Nanobody design against a Kitasatospora DUF952 protein

The target was a DUF952 domain-containing protein from Kitasatospora, and the sequence used may cover only one domain of it. The binder was a 119-residue nanobody (VHH).

Target sequence: MIYHLAPLDDWLHDPGRPYAAASLLTDGFIHCSADEQTVLAVANAFFAEAQGPLMALLIEESLVEPMVKWEAPDGEPPAGATPGILFPHVYGRLNRTAVVGLEKLERGPDGRWATLLPWS

Starting nanobody: QVQLVESGGGLVQAGGSLRLSCAASGYIDNIFLVGWYRQAPGKERELVAGILLDDGFTYYADSVKGRFTISRDNAKNTVYLQMNSLKPEDTAVYYCAAREKGKRSPDYWGQGTQVTVSS

Computed backbone of the complex, before any changes:
């Protein structure tokens, strides 16, 4: 199981076509995380001020059609990420059939992203 | 190796149009992503449009959305950038760049073509 953070609106955009994140064109791949601890670290590092629902796409790697490459981060990993973790990168648009679940990120009392809850 | 050659740049009045071409030659089978970048004097190079060669997915920077269109002619191994409703702030050197599958940055760059938009 690997995870991808997406605003709900991005996931719902163009639902008859494979999923694309902006990073696919800017970085060459879709960013994923190996575990929930790292997902929350990424959310707090890069989505702290996000408005609206923030989702974790639950992805079954064996169902992913594009190449998946596990790589070291391009710099320091976000604070709170699992030490020494590699990051799965999807080199193409993600076939939606590889997404086996969605979880909604919820903020804790301090306003930071704290938990993932099943959404559907 | 892959060579990229841009053409189609020039001087145009604001509101006008230009069509840039990026012709690829050499060993192109592993090319995954072609992007158009631009660099204005004193600014960093920025991605303005890109296309995935395997499924035709396109991306545009917000500053060019609705005005620029990237496309591909498979028979000619050429990627185009149609630039409409040009503004003086579009003035820059435009570069074509190509990325092999599995690479984190573009592997190949063209020499660039100047686009100048006058008011």

The site on the target comprised helical residues A22 and L24 to D27, strand residues K69 and E71, and loop residues R17 to A20, G28, F29, A72, Y91 and R93. Both chains are numbered sequentially, so nanobody positions follow no antibody numbering scheme. All structures and binding outcomes here were estimated by computation, and none was measured.

At the start, the nanobody's CDR1, CDR2 and framework residue L47 met the area around target L25, while CDR3 reached toward target K69 and E71. Each mutant was made from the current lead, initially the starting design, and compared with it.

1. F32L and L33P in CDR1, with G50W in CDR2, gave a large predicted loss. Binder F32 had rested against target Y91, L33 had touched target L25, and G50 had only grazed that same leucine. The mutant could not be placed reliably on the target, so its new contacts were unknown. Tryptophan may have been too bulky for a glycine's space, or proline may have strained the backbone, but the edits were not separated.

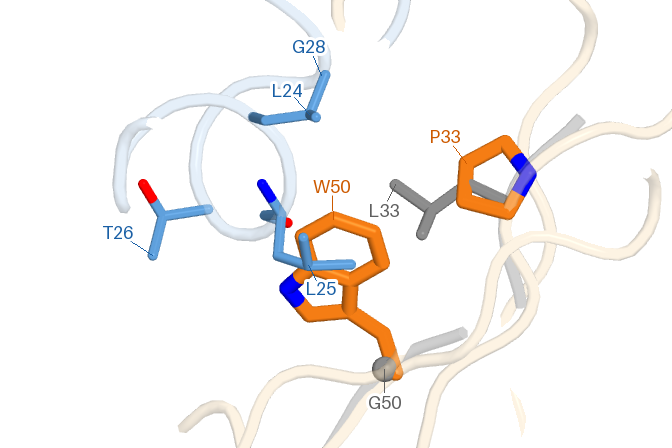
G50W and L33P, overlaid on the lead's pose near target L24, L25, T26 and G28, with old side chains in gray, new ones in orange and target residues in blue. Dashes in these pictures mark polar contacts in a single prediction; only those that persist from model to model count as bonds in the text.

2. With G102N and R104P in CDR3, the nanobody was far less likely to bind, by the model. The backbone of G102 had hydrogen-bonded to target K69. R104 had formed salt bridges with target E71 and D74 and a hydrogen bond to the backbone of target A72. No dependable pose emerged. Proline cannot supply those side-chain interactions, and asparagine allows fewer backbone shapes than glycine, so either could have contributed.

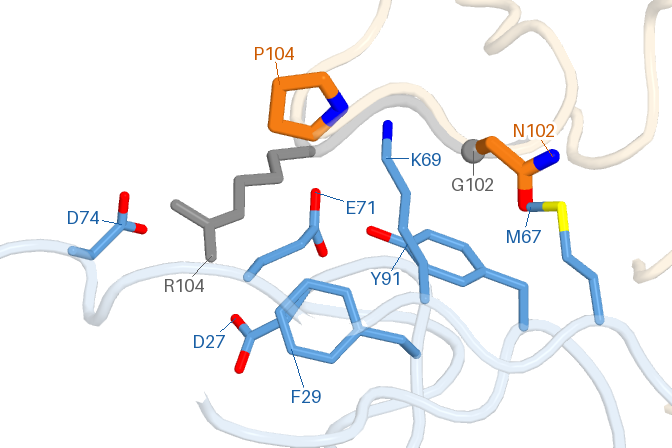
R104P and G102N, overlaid on the lead's pose near target K69, E71, D74 and Y91.

3. K103F in CDR3 left predicted binding about the same. The lysine had only brushed target D27 and Y91, and the phenylalanine just brushed Y91. Exchanging a charge for an aromatic ring to so little effect suggested that this side chain contributed little. The edit was not kept.

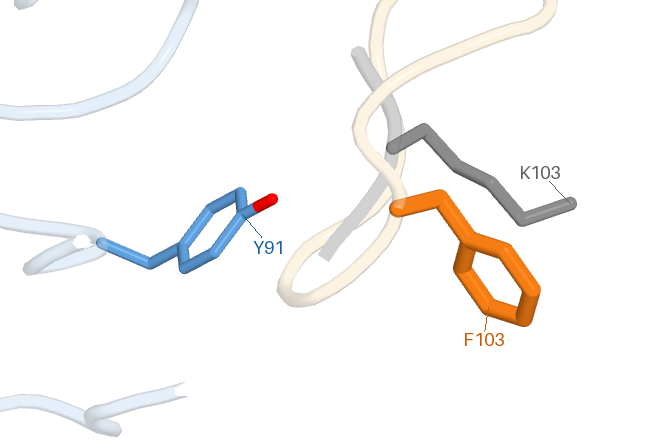
K103F beside target Y91.

4. D55N and Y59L in CDR2 made a much poorer predicted binder. D55 had formed a salt bridge with target R93, and Y59 had lain against target L25 and T26. The model found no convincing arrangement for the mutant. Asparagine removed the negative charge and leucine replaced a broad ring with a smaller side chain, both plausible costs whose shares could not be told apart.

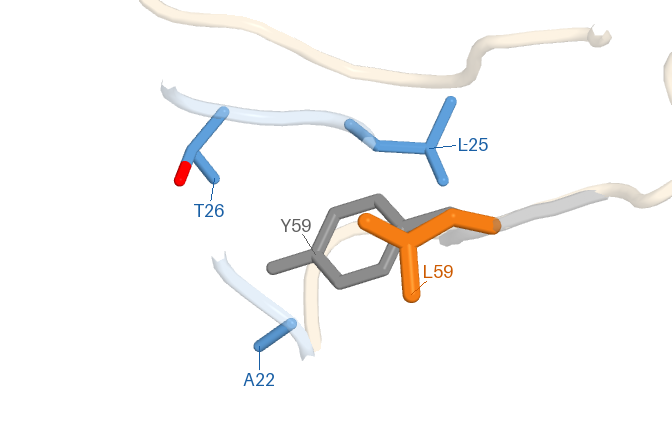
Y59L, overlaid on the lead's pose near target A22, L25 and T26.

5. D54E in CDR2 produced a predicted gain. Neither the aspartate nor the longer glutamate touched the target consistently, and elsewhere binder R104 lost its salt bridge with target E71. The contacts therefore did not explain the improvement. This mutant became the current lead.

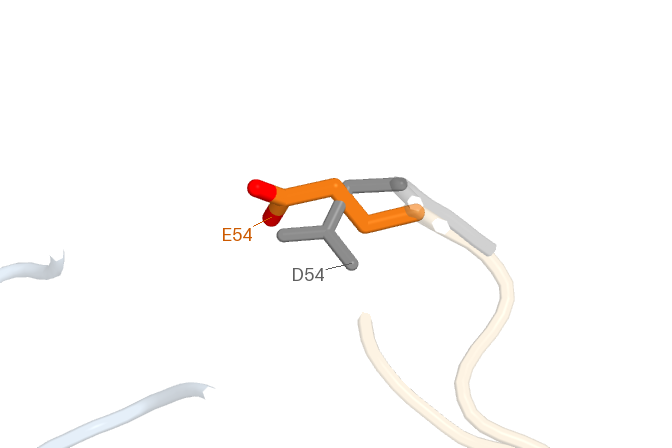
D54E, with no target residue near enough to be drawn.

6. R104K in CDR3 underperformed the current lead in silico. Like the arginine, the lysine lay against target F29 and E71 and hydrogen-bonded to the backbone of target A72. It also formed a salt bridge with target D74, while binder L47 gained contact with target L25. These additions did not account for a loss, a reminder that more contacts need not mean a better prediction. The lead kept R104.

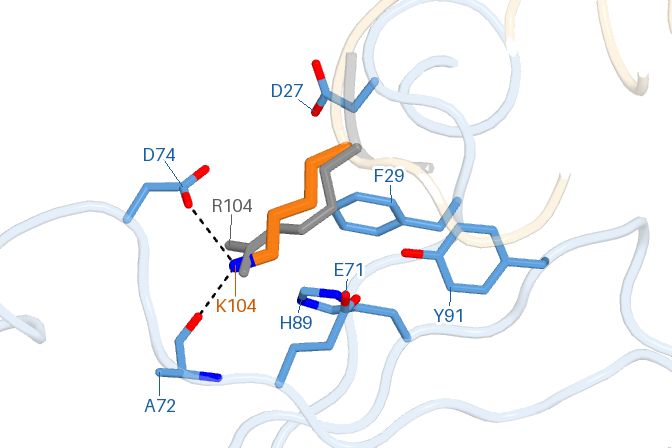
R104K among target F29, E71, A72, D74 and Y91.

7. F57R in CDR2 caused a large predicted loss. The phenylalanine had sat against target A20, L25 and R93, and with arginine there the complex could not be modelled with confidence. In this sequence, replacing a hydrophobic ring with a positive charge near target R17 and R93 may have cost packing and added repulsion. The edit was set aside.

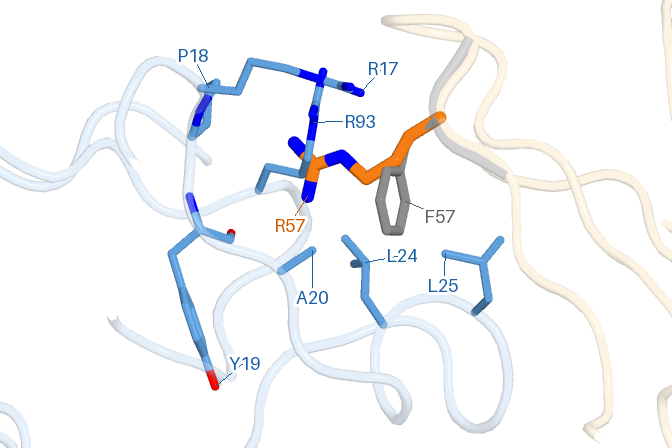
F57R, overlaid on the lead's pose near target R17, A20, L25 and R93.

8. L33W in CDR1 and R104P in CDR3 together underperformed badly in silico. L33 had touched target L25, and R104 had contacted target F29, E71 and the A72 backbone. No trustworthy pose was obtained. Tryptophan could have crowded the helix, and proline again removed the long positive side chain from an acidic neighborhood, but neither edit was tested alone.

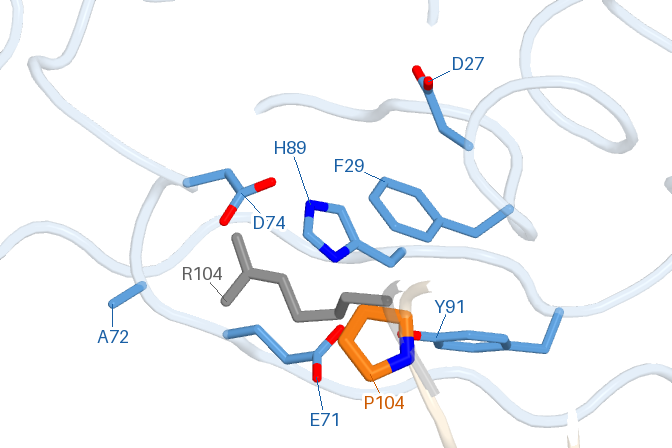
R104P, overlaid on the lead's pose near target F29, E71, A72 and D74.

9. I51L and Y59R in CDR2, with R104T in CDR3, left the nanobody much less likely to bind, by the model. I51 had been marginal to target L25, whereas Y59 had covered target L25 and T26, and R104 had reached target F29, E71 and A72. The mutant's placement was uncertain. Putting a charge against a leucine and shortening residue 104 to a neutral threonine were both possible causes.

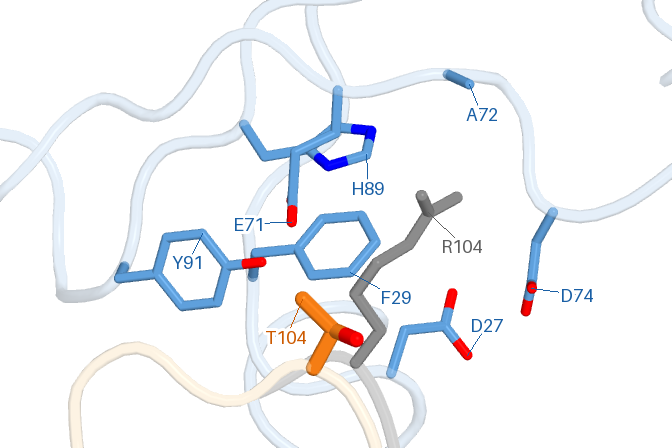
R104T, overlaid on the lead's pose near target F29, E71, A72 and D74.

10. I51V and L52I in CDR2, with G102R in CDR3, yielded a far poorer predicted binder. I51 had skimmed target L25, L52 had rested on target L24, and the G102 backbone had bonded to target K69. No reliable pose showed what replaced these contacts. The CDR2 edits were chemically mild, so a bulky positive residue near K69 was a natural suspect, although the altered branching at 52 could also have mattered.

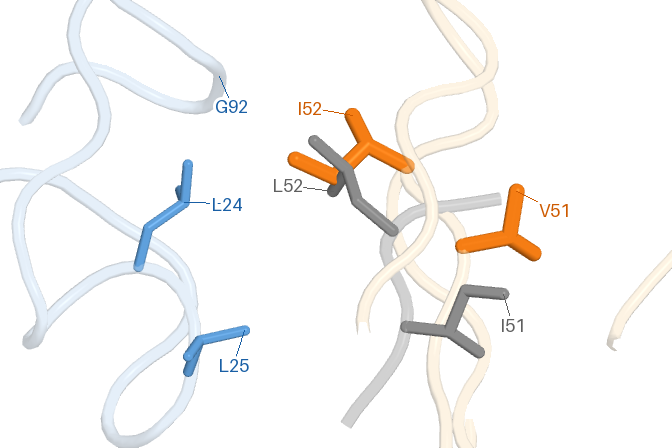
L52I and I51V near target L24, L25 and G92.

11. G50Y in CDR2 and R104G in CDR3 brought a large predicted loss. G50 had lain at the edge of target L25, and R104 had engaged target F29, E71 and A72. The model did not settle on a credible complex. As with tryptophan, a ring at 50 may have lacked room, while glycine at 104 left no side chain to reach the target.

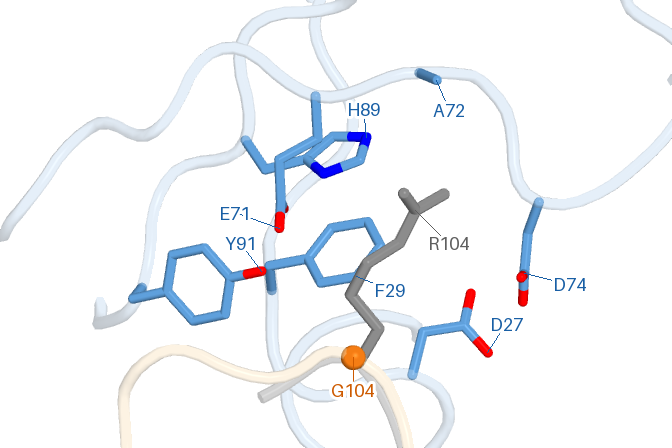
R104G, overlaid on the lead's pose near target F29, E71, A72 and D74.

12. F32L in CDR1, with G56D and F57R in CDR2, outperformed the current lead in silico. F32 had contacted target Y91 and G92, whereas L32 only skirted target L24 and G28. Residue 56 made no consistent contact before or after. R57 gave up the phenylalanine's contacts with target L25 and R93, kept target A20, lay along target R17 and hydrogen-bonded to the backbone of target P18, despite the positive charges of R17 and R93 nearby. Binder E54 now formed a salt bridge with R93, and the D55 backbone bonded to R17. In CDR3, K101 lost contact with target M67 and R104 lost its bond to target A72.

F57R alone had fared very poorly in mutant 7, so its effect evidently depended on the accompanying edits. The added negative charge of D56 may have offset the repulsion, though a role for F32L could not be excluded. All three edits entered the lead.

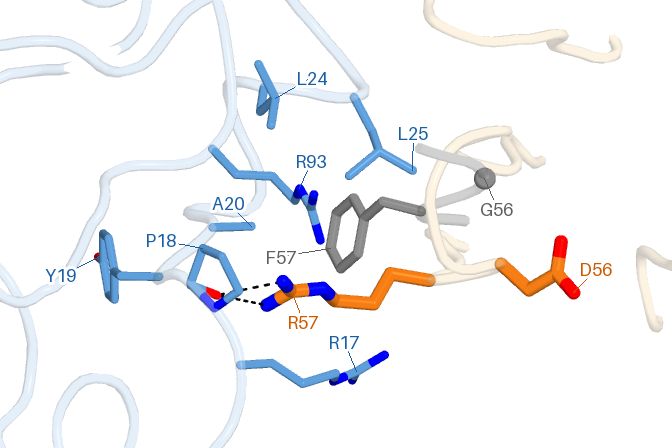
F57R and G56D near target R17, P18, A20, L25 and R93.

13. G102I in CDR3 made binding far less likely, by the model. The glycine backbone had hydrogen-bonded to target K69, and the isoleucine mutant had no well-supported pose. This single edit isolated the position, suggesting that the loop needed glycine's small size or backbone freedom there. That reading also fitted mutants 2 and 10. G102 stayed.

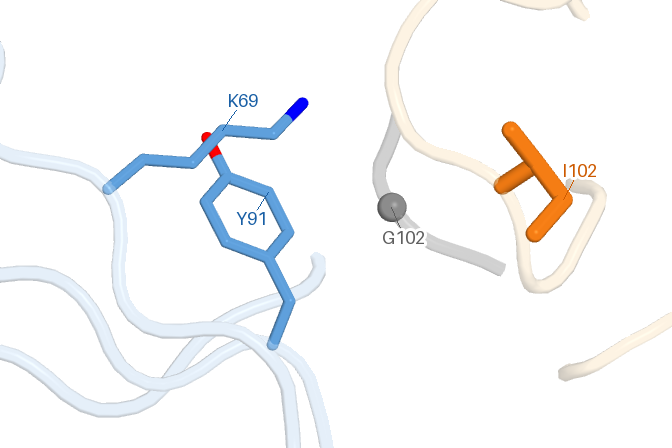
G102I, overlaid on the lead's pose near target K69 and Y91.

14. L33S in CDR1 and R104K in CDR3 delivered a large predicted gain. S33 only grazed target L25, which the leucine had pressed against. K104 retained the contacts with target F29 and Y91 and the salt bridge with target E71 that arginine made in this lead, but lost the bridge to target D74. Meanwhile, binder L32 settled against target L24, and binder R99 gained a hydrogen bond to the L25 backbone.

A smaller residue at 33 may have let its neighbors fit the helix better. R104K alone had been a predicted loss in mutant 6, but in a different background, so the gain could not be assigned to L33S alone. Both edits were carried forward.

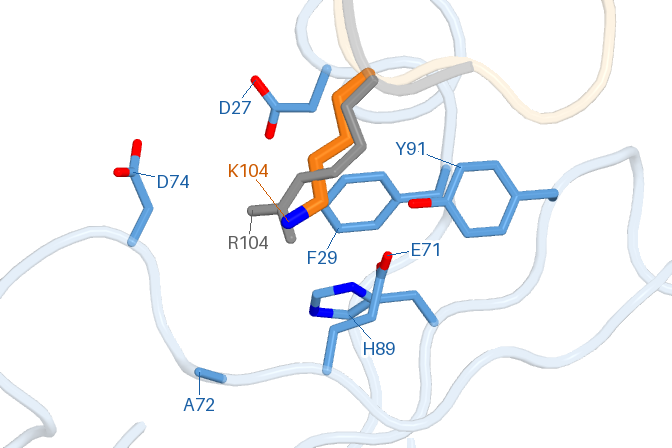
R104K among target F29, E71, D74 and Y91.

15. L52N in CDR2 and G102P in CDR3 fell far below the current lead in silico. L52 had contacted target L24, L25 and R93, of which the polar asparagine kept only L25. P102 lay against target Y91 and G92 but lacked the bond to target K69, consistent with proline having no backbone NH to donate. New hydrogen bonds ran from binder R57 to the backbone of target A20, and between the backbones of binder K103 and target G28. However, binder L32 left L24, E54 no longer lay against R93, and D55 lost its backbone bond to target R17. The new bonds apparently did not compensate, and neither edit was kept.

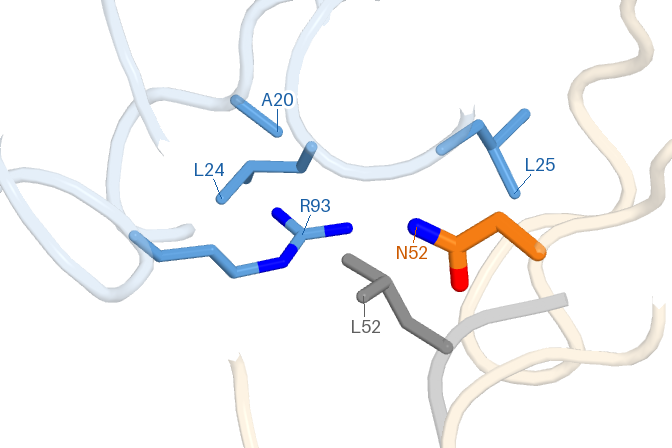
L52N near target A20, L24, L25 and R93.

16. R57F in CDR2 and K104P in CDR3 resulted in a much poorer predicted binder. The restored phenylalanine touched target A20, A21, A22 and L25 but lost the arginine's contacts with target R17 and P18. P104 only brushed target D27, F29 and Y91, without the salt bridge to target E71. Binder L32 also lost target L24, D55 lost its backbone bond to R17, and R99 lost its bond to the backbone of target T26. Every mutant with proline at 104 had fared poorly, but always alongside another edit, so its share remained uncertain. The lead was unchanged.

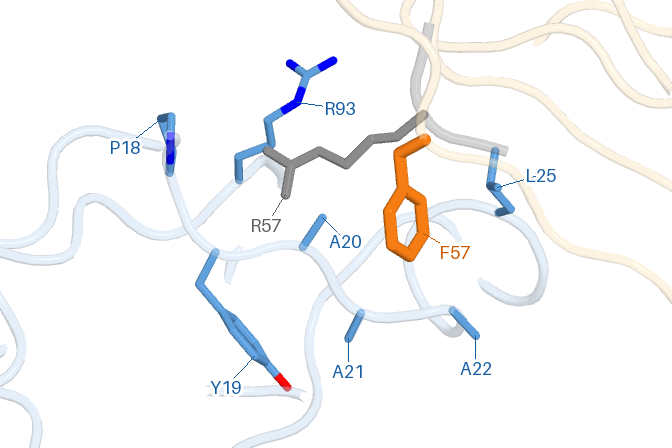
R57F near target P18, A20, A21, A22 and L25.

The best design overall was mutant 14, carrying F32L, L33S, D54E, G56D, F57R and R104K. It was a far better predicted binder than the starting nanobody, and its interface was modelled with confidence.

Final nanobody: QVQLVESGGGLVQAGGSLRLSCAASGYIDNILSVGWYRQAPGKERELVAGILLEDDRTYYADSVKGRFTISRDNAKNTVYLQMNSLKPEDTAVYYCAAREKGKKSPDYWGQGTQVTVSS

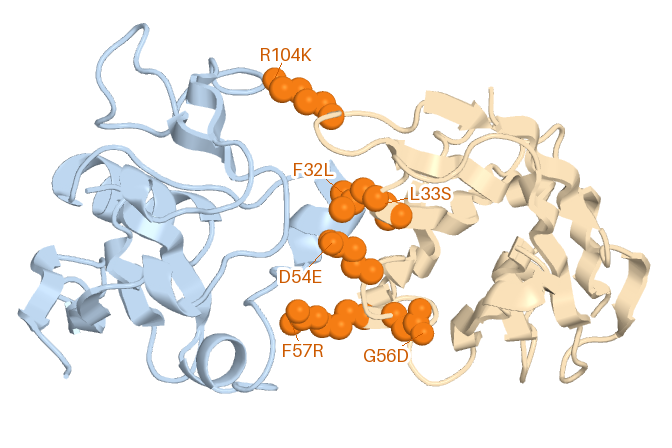
The final complex, with the target in pale blue, the nanobody in pale orange and side chains that differ from the start as orange spheres.

The predictions favored a binder that covered the target's helix around L24 to T26 with hydrophobic and aromatic side chains, here L32, L47, L52 and Y59, while R99 hydrogen-bonded to the helix backbone. The target's basic R17 and R93 were best met by acidic residues at binder positions 54 and 55. Arginine at 57 reached the target's P18 backbone, but was favored only in company with D56 and L32. In CDR3, the predictions favored glycine at 102 for the backbone bond to target K69, and a long positive side chain at 104 to lie against target F29 and Y91 and pair with E71. Lysine served there in the best design, together with a small serine at 33.

The clearest things to avoid were isoleucine at 102, and probably any other replacement for that glycine, and arginine at 57 without its accompanying edits. On the weaker evidence of combined edits, the predictions also disfavored large rings at 33 or 50, proline at 33, short or neutral residues at 104, and loss of L52, D55 or Y59.